Mutating an Antibody Against an Acyl Carrier Protein

The binder, an antibody Fv, covers a mostly helical surface of an acyl carrier protein from Paracoccaceae, where nonpolar side chains lie among glutamates and a lysine. All structures and binding effects described here come from computation, not measurement.

Target sequence: MPEVEHTLRNLTAKILSVESDRISREASFAEGLGIDSLDSVELQMAYEEAFEIEITDSDAGRLVTFGQAVDHVRSLLAAQGPSSPEGEERTAA

Starting antibody: VH: DVQLQESGPGLVKPSQSLSLTCSVTGYSITSRALWSWIRQFPGNKLEWMGYIDGSGDTYFNPSLKSRFSITRDTSKNQFFLKLNSVTTEDTATYYCTRGGVYTTGIRFWGQGTSVTVSS VL: DIQLTQTTSSLSASLGDRVTISCRASQDVSNELNWYQQKPDGTVKLLIYYASVLQSGVPSRFTASGSGRDYSLAISNLEQEDIATYFCQQDYSKPYTFGGGTKLEIK

Structure prediction before any mutation:
């Protein structure tokens, strides 16, 4: 089973060009990691791409900390069921 | 589920052009992704050749310069490789792939199609 | 162009073993280093991306680490299905490039 938190931390580190050890569960995106609105869009798209999920703009606006993003992604994956398809993808067109 | 399948001639004569098709199902090629060609030479060396993205913009490996292009037909959900003036050094297995724009790594690969350049 | 060197071209091991495959880049690639498995029939599968992130559906006995120029892939509890050639690949700088591959055989 892929580790959601580890995956999201590495993606966040890459997109924001920060060390992964700065990305604790309590790290706030805006204040702690200093993201702007463009960063927020890129992170949302990266998270969606990595896990083949859709994060609504309404839900994205409520994700203040990295830990909240991790928990939300876990929640979305649990709602999809126990599928872990190697070549399958559930992406918005 | 996303599937990519290469098709085209398995044998091409030197100095001619190689044309290959990648047929994509389960995902639109106009969606946000990098649609790429990768080839594997005898002896297993892999070469990334370039991509066309969902907007139709391209990037080609400088080693291939003006010989190589990627085009697409969005109505058929296909993208294409064209390689001009081939030599025996272009003998390889050709893969079409889908990669992410924001994530790294190439998650979707076609099965590959073998192309021999020979007289 | 960034060169990736996998100095071990062939590796033989027993079922249940742990093996490590190395990849060295000609310059710092800032963890933009991926690992692929190519089965004998030619099919290719992403195992690891961004140096250490396990791709969905890949068994946890695959792990990877590294930074800068030096990266490695480890496979624990080797199984028969692990017979394959393993490639590293960088997407730090275009054109993207691959290592020469390491063929794993189970004796």
């Amino acid at each position: 089973m892929p580790e959601v938190e580890h995956t999201l931390r590495n993606l966040t580190a890459k997109i924001l060009s920060v060390e992964s050890d700065r990305i604790s569960r309590e790290a706030s995106f805006a204040e702690g990691l200093g993201i702007d609105s463009l960063d927020s869009v890129e992170l949302q798209m990266a998270y969606e791409e990595a896990f083949e999920i859709e994060i609504t703009d309404s839900d994205a606006g409520r994700l203040v900390t990295f830990g909240q993003a991790v928990d939300h992604v876990r929640s979305l994956l649990a709602a999809q069921g126990p599928s872990s398809p190697e070549g399958e993808e559930r992406t918005a067109a | 589920d996303v599937q990519l399948q290469e098709s085209g001639p398995g044998l091409v004569k030197p100095s001619q052009s190689l044309s290959l098709t990648c047929s994509v199902t389960g995902y639109s090629i106009t969606s946000r992704a990098l649609w790429s060609w990768i080839r594997q030479f005898p002896g297993n060396k892999l070469e990334w050749m370039g991509y066309i993205d969902g907007s139709g913009d391209t990037y080609f490996n400088p080693s291939l310069k003006s010989r190589f292009s990627i085009t697409r037909d969005t109505s058929k959900n296909q993208f294409f490789l064209k390689l001009n003036s081939v030599t025996t050094e272009d003998t390889a297995t050709y893969y079409c792939t889908r990669g992410g724009v924001y994530t790294t790594g190439i998650r979707f690969w076609g099965q590959g199609t073998s192309v021999t350049v020979s007289s | 162009d960034i060169q990736l060197t996998q100095t071990t071209s062939s590796l033989s091991a027993s079922l249940g073993d742990r093996v490590t495959i190395s990849c060295r880049a000609s310059q710092d690639v800032s963890n933009e280093l991926n690992w692929y498995q190519q089965k004998p029939d030619g099919t290719v599968k992403l195992l690891i991306y961004y140096a250490s992130v396990l791709q969905s559906g890949v068994p946890s006995r695959f792990t990877a680490s590294g930074s800068g120029r030096d990266y490695s892939l480890a496979i624990s509890n080797l199984e028969q299905e692990d017979i394959a050639t393993y490639f590293c690949q960088q997407d730090y700088s275009k054109p993207y490039t691959f290592g020469g591959g390491t063929k794993l055989e189970i004796k």

H: and L: mark the antibody's heavy and light chains, and unprefixed residues belong to the target. Numbering is sequential along each chain. Each mutant is made from, and compared with, the best design so far, called the parent.

1. Does mutating H:Gly100 to Lys, H:Tyr102 to Phe and H:Thr103 to Glu sacrifice binding strength? Result: Yes, predicted strength falls. In the parent's CDR-H3 loop, H:Gly100 grazes Glu49, H:Tyr102 lies across Glu42, Met45, Ala46 and Glu49, and H:Thr103 meets Leu11, Glu49 and Ala50. The mutant cannot be placed reliably. Its new glutamate may repel Glu49, although no single mutation can be blamed.

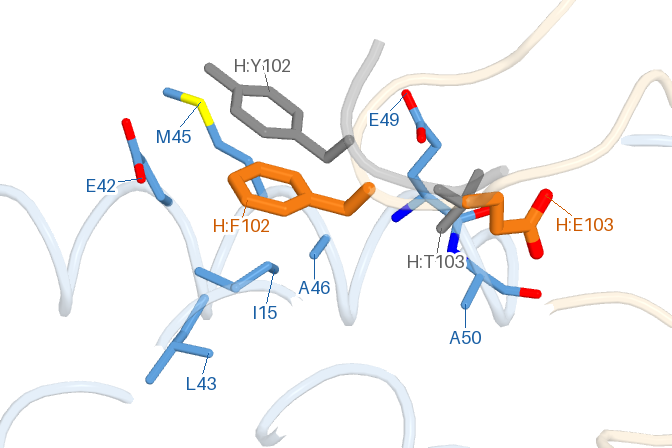
H:Tyr102 to Phe and H:Thr103 to Glu on the parent's pose near Met45, Ala46 and Glu49, with old side chains gray, new ones orange and target residues blue. Here and below, any dashes link polar atoms that lie close in one sampled model; the text follows the consensus of the predictions, so the two can differ.

2. How does H:Tyr27 to Ser alter recognition of the target? Result: Predicted recognition worsens. This CDR-H1 tyrosine has no stable target contact and the mutant's pose is uncertain, so contacts do not explain the loss.

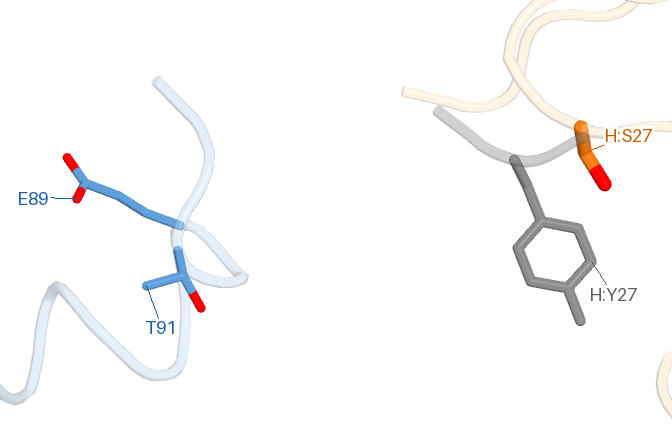
H:Tyr27 to Ser, shown with Glu89 and Thr91.

3. Is combining H:Gly100 to Arg, H:Tyr102 to Asn and L:Ser52 to Asn an upgrade? Result: No, a predicted downgrade, with no dependable pose. L:Ser52, in CDR-L2, only brushes His6 in the parent. Asparagine probably cannot cover the helix as the H:Tyr102 ring does, but the other mutations may contribute.

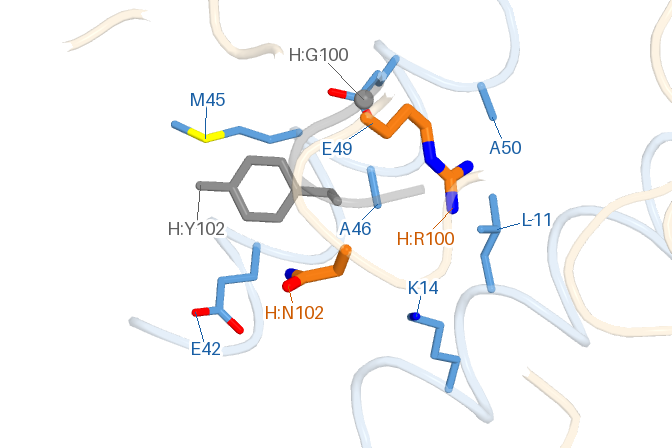
H:Tyr102 to Asn and H:Gly100 to Arg on the parent's pose, with Met45, Ala46 and Glu49.

4. Could H:Tyr102 to Glu, L:Ser52 to Pro and L:Leu54 to Ser weaken the interaction? Result: Yes, they are expected to weaken it. The two CDR-L2 residues originally just skim His6 and Pro2, and the new contacts are unresolved. A negative charge near Glu42 and Glu49 is one plausible cause, and a loop distorted by proline is another.

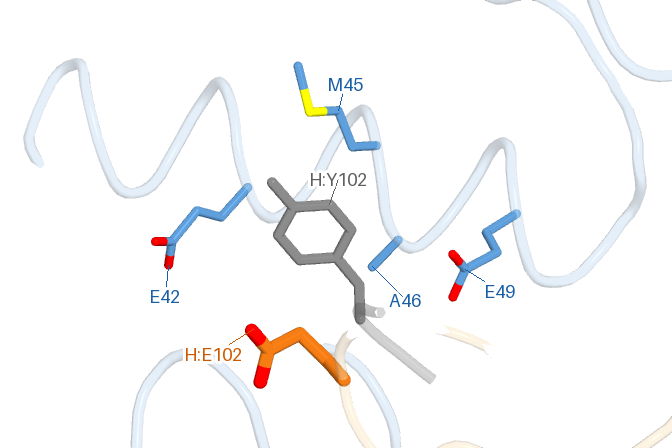
H:Tyr102 to Glu on the parent's pose, with Glu42, Met45 and Glu49.

5. Are H:Gly100 to Pro, H:Thr104 to Leu and L:Leu54 to Phe likely to harm binding? Result: Yes, harm is predicted. The original residues make only glancing contact, with Glu49, Lys14 and Pro2 respectively, and no convincing complex emerges for the mutant. Perhaps CDR-H3 needs glycine's small size or backbone freedom.

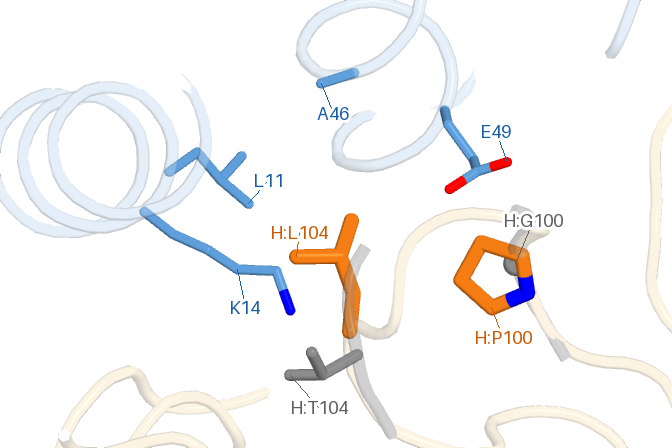
H:Thr104 to Leu and H:Gly100 to Pro on the parent's pose, with Lys14 and Glu49.

6. Suppose L:Glu32 to Asp is introduced. What happens to binding? Result: Predicted binding stays about the same, and the parent is kept. Both acids form a salt bridge from CDR-L1 to Lys14, suggesting that charge matters more here than length.

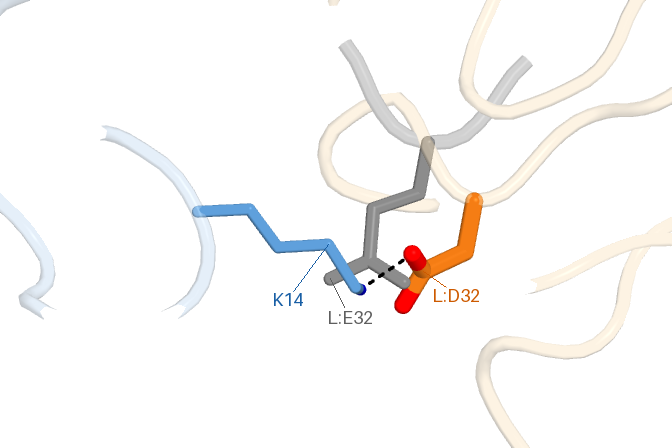
L:Glu32 to Asp, shown with Lys14.

7. Does H:Arg32 to Trp sacrifice binding strength? Result: Yes, computed strength drops. This CDR-H1 arginine rests against Met45, whereas the mutant has no clear placement. A rigid, bulky ring may not fit where a flexible chain does.

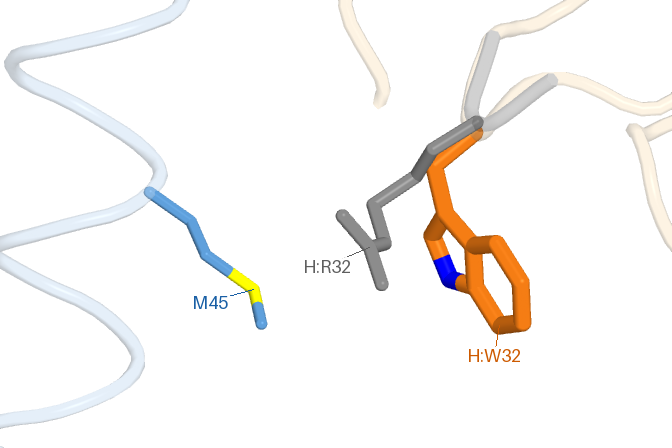
H:Arg32 to Trp on the parent's pose, with Met45.

8. How does H:Tyr27 to Ala alter recognition? Result: Modelled recognition worsens, and the pose becomes uncertain. As with serine, no lost target contact accounts for this. The tyrosine may instead support the shape of CDR-H1.

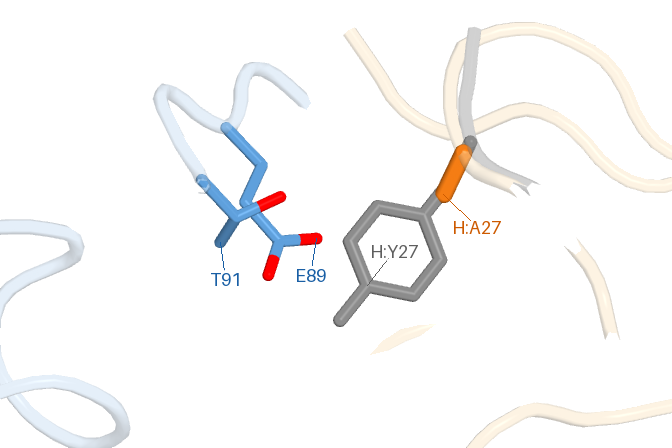
H:Tyr27 to Ala on the parent's pose, with Glu89 and Thr91.

9. Is combining H:Gly100 to Glu, L:Tyr49 to Arg and L:Leu54 to Tyr an upgrade? Result: No, a computed downgrade, without a trustworthy pose. In the parent, the framework residue L:Tyr49 leans on Thr7. Losing that ring could hurt, as could adding an acid near Glu49, but these effects cannot be separated.

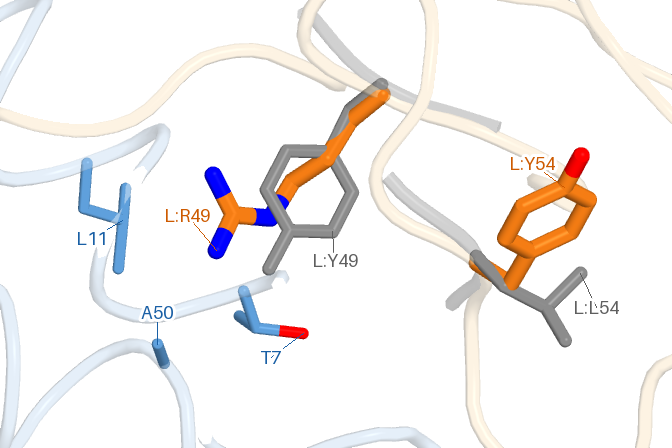
L:Tyr49 to Arg and L:Leu54 to Tyr on the parent's pose, with Thr7, Leu11 and Ala50.

10. Could H:Arg107 to Gln weaken the interaction? Result: Yes, weakening is predicted. This CDR-H3 arginine touches Ala50, hydrogen-bonds to the backbone of Glu49 and Ala50, and forms a salt bridge with Glu52. The mutant's contacts are unresolved, but shorter, neutral glutamine probably suits this acidic helix end less well.

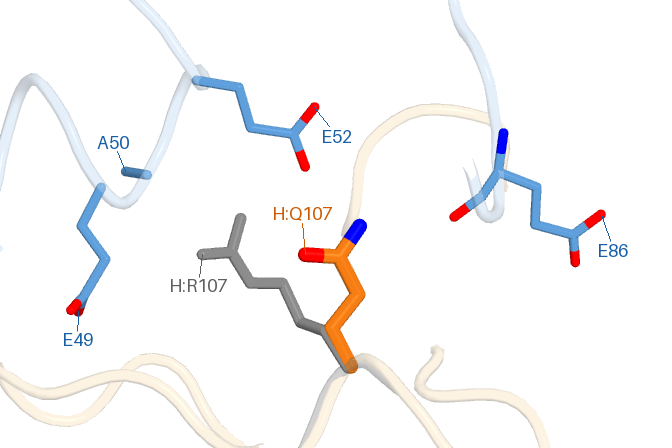
H:Arg107 to Gln on the parent's pose, with Glu49, Ala50 and Glu52.

11. Is H:Tyr27 to His likely to harm binding? Result: Yes, it is expected to be harmful. Again the pose is unreliable and contacts offer no explanation. If tyrosine does support the loop, even a smaller aromatic ring seems insufficient.

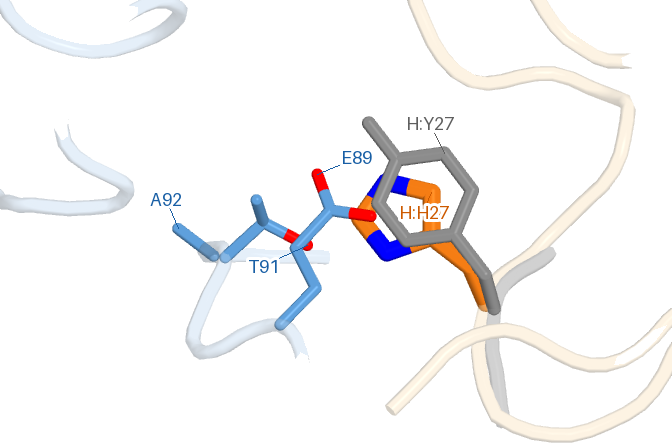
H:Tyr27 to His on the parent's pose, with Glu89, Thr91 and Ala92.

12. Suppose H:Thr103 to Val is introduced. What happens to binding? Result: Predicted binding increases, and this mutant becomes the parent. Valine keeps the contacts with Leu11 and Ala50 and the backbone hydrogen bond to Glu49. Threonine's other hydrogen bond and its packing against Glu49 disappear, and the pose shifts. Replacing a hydroxyl with a methyl plausibly suits this nonpolar patch enough to outweigh the lost bond.

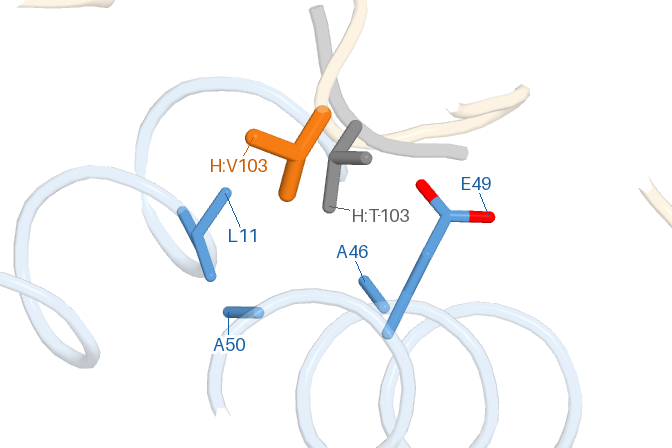
H:Thr103 to Val, shown with Leu11, Ala46, Glu49 and Ala50.

13. Does mutating H:Val101 to Tyr, L:Ser52 to Asn and L:Leu54 to Tyr sacrifice binding strength? Result: No, predicted strength is roughly preserved, and the parent stays. H:Tyr101 keeps valine's backbone hydrogen bond to Glu49, which needs no particular side chain. The pose moves, and the light chain loses the L:Ser52 hydrogen bond to His6, the faint L:Leu54 contact with Glu3, and L:Tyr50 packing against Lys14. Those contacts appear dispensable, unless something offsets their loss.

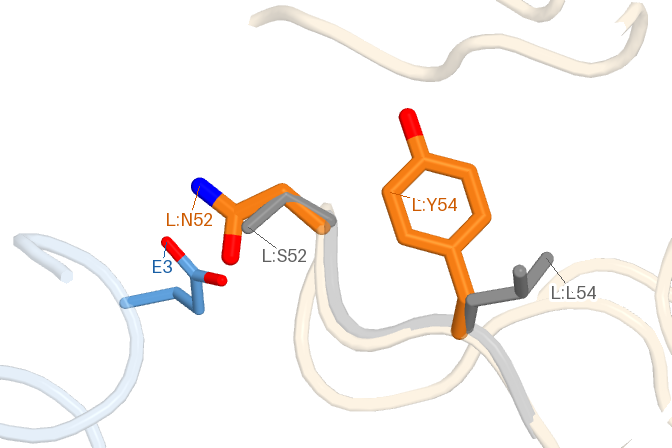
L:Ser52 to Asn and L:Leu54 to Tyr with Glu3, the parent overlaid on the mutant's pose.

14. How does L:Glu32 to Ile alter recognition? Result: Predicted recognition worsens greatly, leaving no credible pose. Isoleucine cannot form the salt bridge to Lys14. Since aspartate is tolerated here, losing the negative charge is the likely cause.

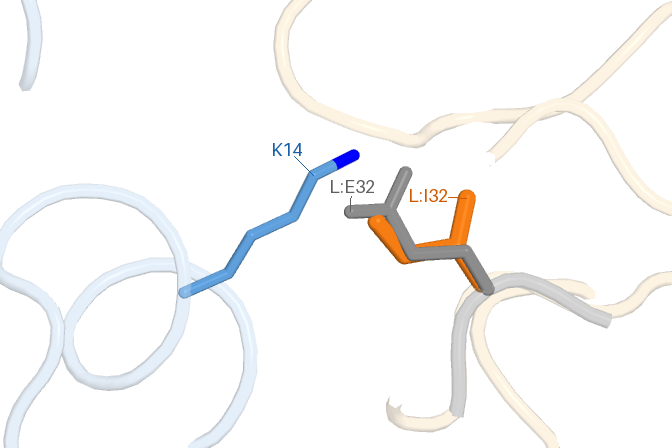
L:Glu32 to Ile on the parent's pose, with Lys14.

15. Is combining H:Gly99 to Met, H:Gly105 to Tyr and L:Glu32 to Asp an upgrade? Result: Yes, a large predicted upgrade, and the new parent. Neither CDR-H3 glycine has a lasting target contact, nor does H:Met99, and H:Tyr105 only grazes Thr7. L:Asp32 keeps the salt bridge and now also presses against Lys14. Elsewhere, H:Arg98 gains a salt bridge with Glu52, H:Tyr102 reaches Ile15 and H:Val103 settles against Glu49, while L:Tyr50 loses its packing against Lys14, and L:Val53 against Thr7 and Asn10. Aspartate alone is neutral in mutant 6, so replacing the glycines may reshape or stiffen CDR-H3, but the parent differs and no mutation can take sole credit.

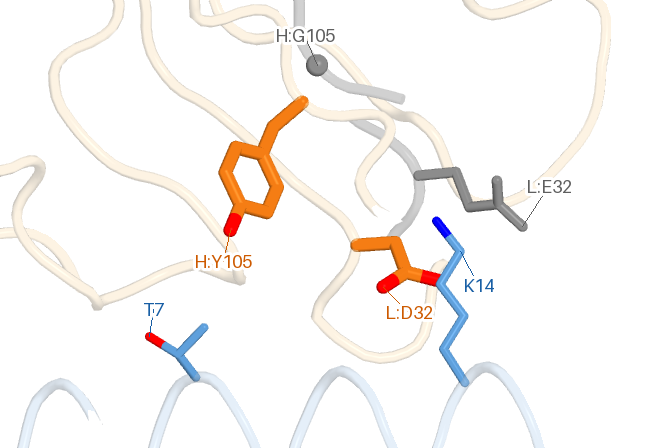
L:Glu32 to Asp and H:Gly105 to Tyr, shown with Thr7 and Lys14.

16. Could H:Tyr102 to Leu, H:Val103 to Lys and H:Tyr105 to Leu weaken the interaction? Result: Yes, severe weakening is predicted, with no reliable placement. The mutations remove the ring spanning Ile15, Glu42, Met45, Ala46 and Glu49, put a charge where valine meets Leu11 and Ala50, and replace the tyrosine beside Thr7. Any of these could contribute.

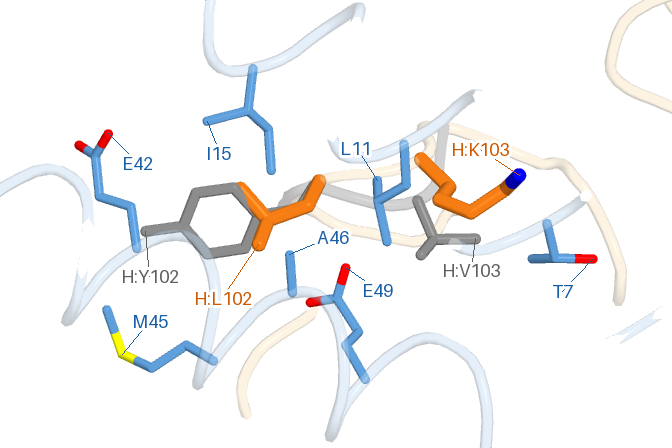
H:Tyr102 to Leu and H:Val103 to Lys on the parent's pose, with Leu11, Ile15, Met45 and Glu49.

The best design is mutant 15, which carries H:Gly99 to Met, H:Thr103 to Val, H:Gly105 to Tyr and L:Glu32 to Asp. It is predicted to bind far better than the starting antibody, with a confidently modelled interface.

Final antibody: VH: DVQLQESGPGLVKPSQSLSLTCSVTGYSITSRALWSWIRQFPGNKLEWMGYIDGSGDTYFNPSLKSRFSITRDTSKNQFFLKLNSVTTEDTATYYCTRMGVYVTYIRFWGQGTSVTVSS VL: DIQLTQTTSSLSASLGDRVTISCRASQDVSNDLNWYQQKPDGTVKLLIYYASVLQSGVPSRFTASGSGRDYSLAISNLEQEDIATYFCQQDYSKPYTFGGGTKLEIK

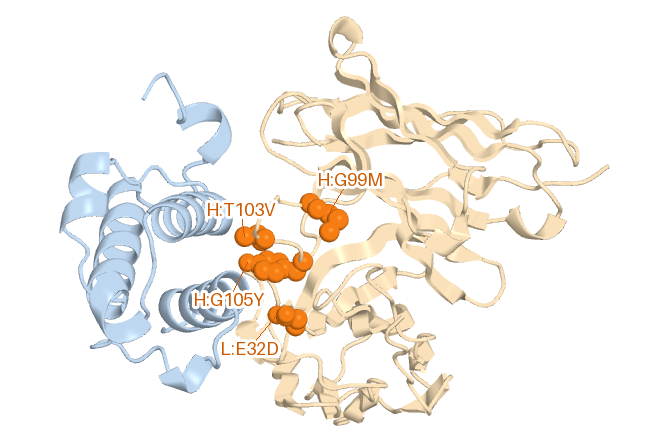
The whole final complex, with the target pale blue, the binder pale orange and side chains that differ from the start as orange spheres.

The predictions favor a nonpolar centre on CDR-H3: tyrosine at H:102 covering Ile15 and the helix around Met45, and compact valine at H:103 against Leu11 and Ala50. Backbone hydrogen bonds tie H:101 through H:103 to Glu49. Methionine at H:99 and tyrosine at H:105 are supported only as part of their combination with L:Asp32.

Around that centre, the predictions favor complementary charges. Lys14 pairs with an acid at L:32 and with L:Asp91, Glu52 pairs with H:Arg98, and H:Arg107 bonds to the backbone at the helix end. L:Tyr49 and L:Tyr50 cover the area around Thr7.

They disfavor removing the acid at L:32 or replacing H:Arg107, H:Arg32 or H:Tyr27, even though that tyrosine lacks a stable target contact. Replacing H:Gly100 or H:Tyr102, or putting a charge at H:103, also looks unfavorable, although that evidence comes only from combined mutations.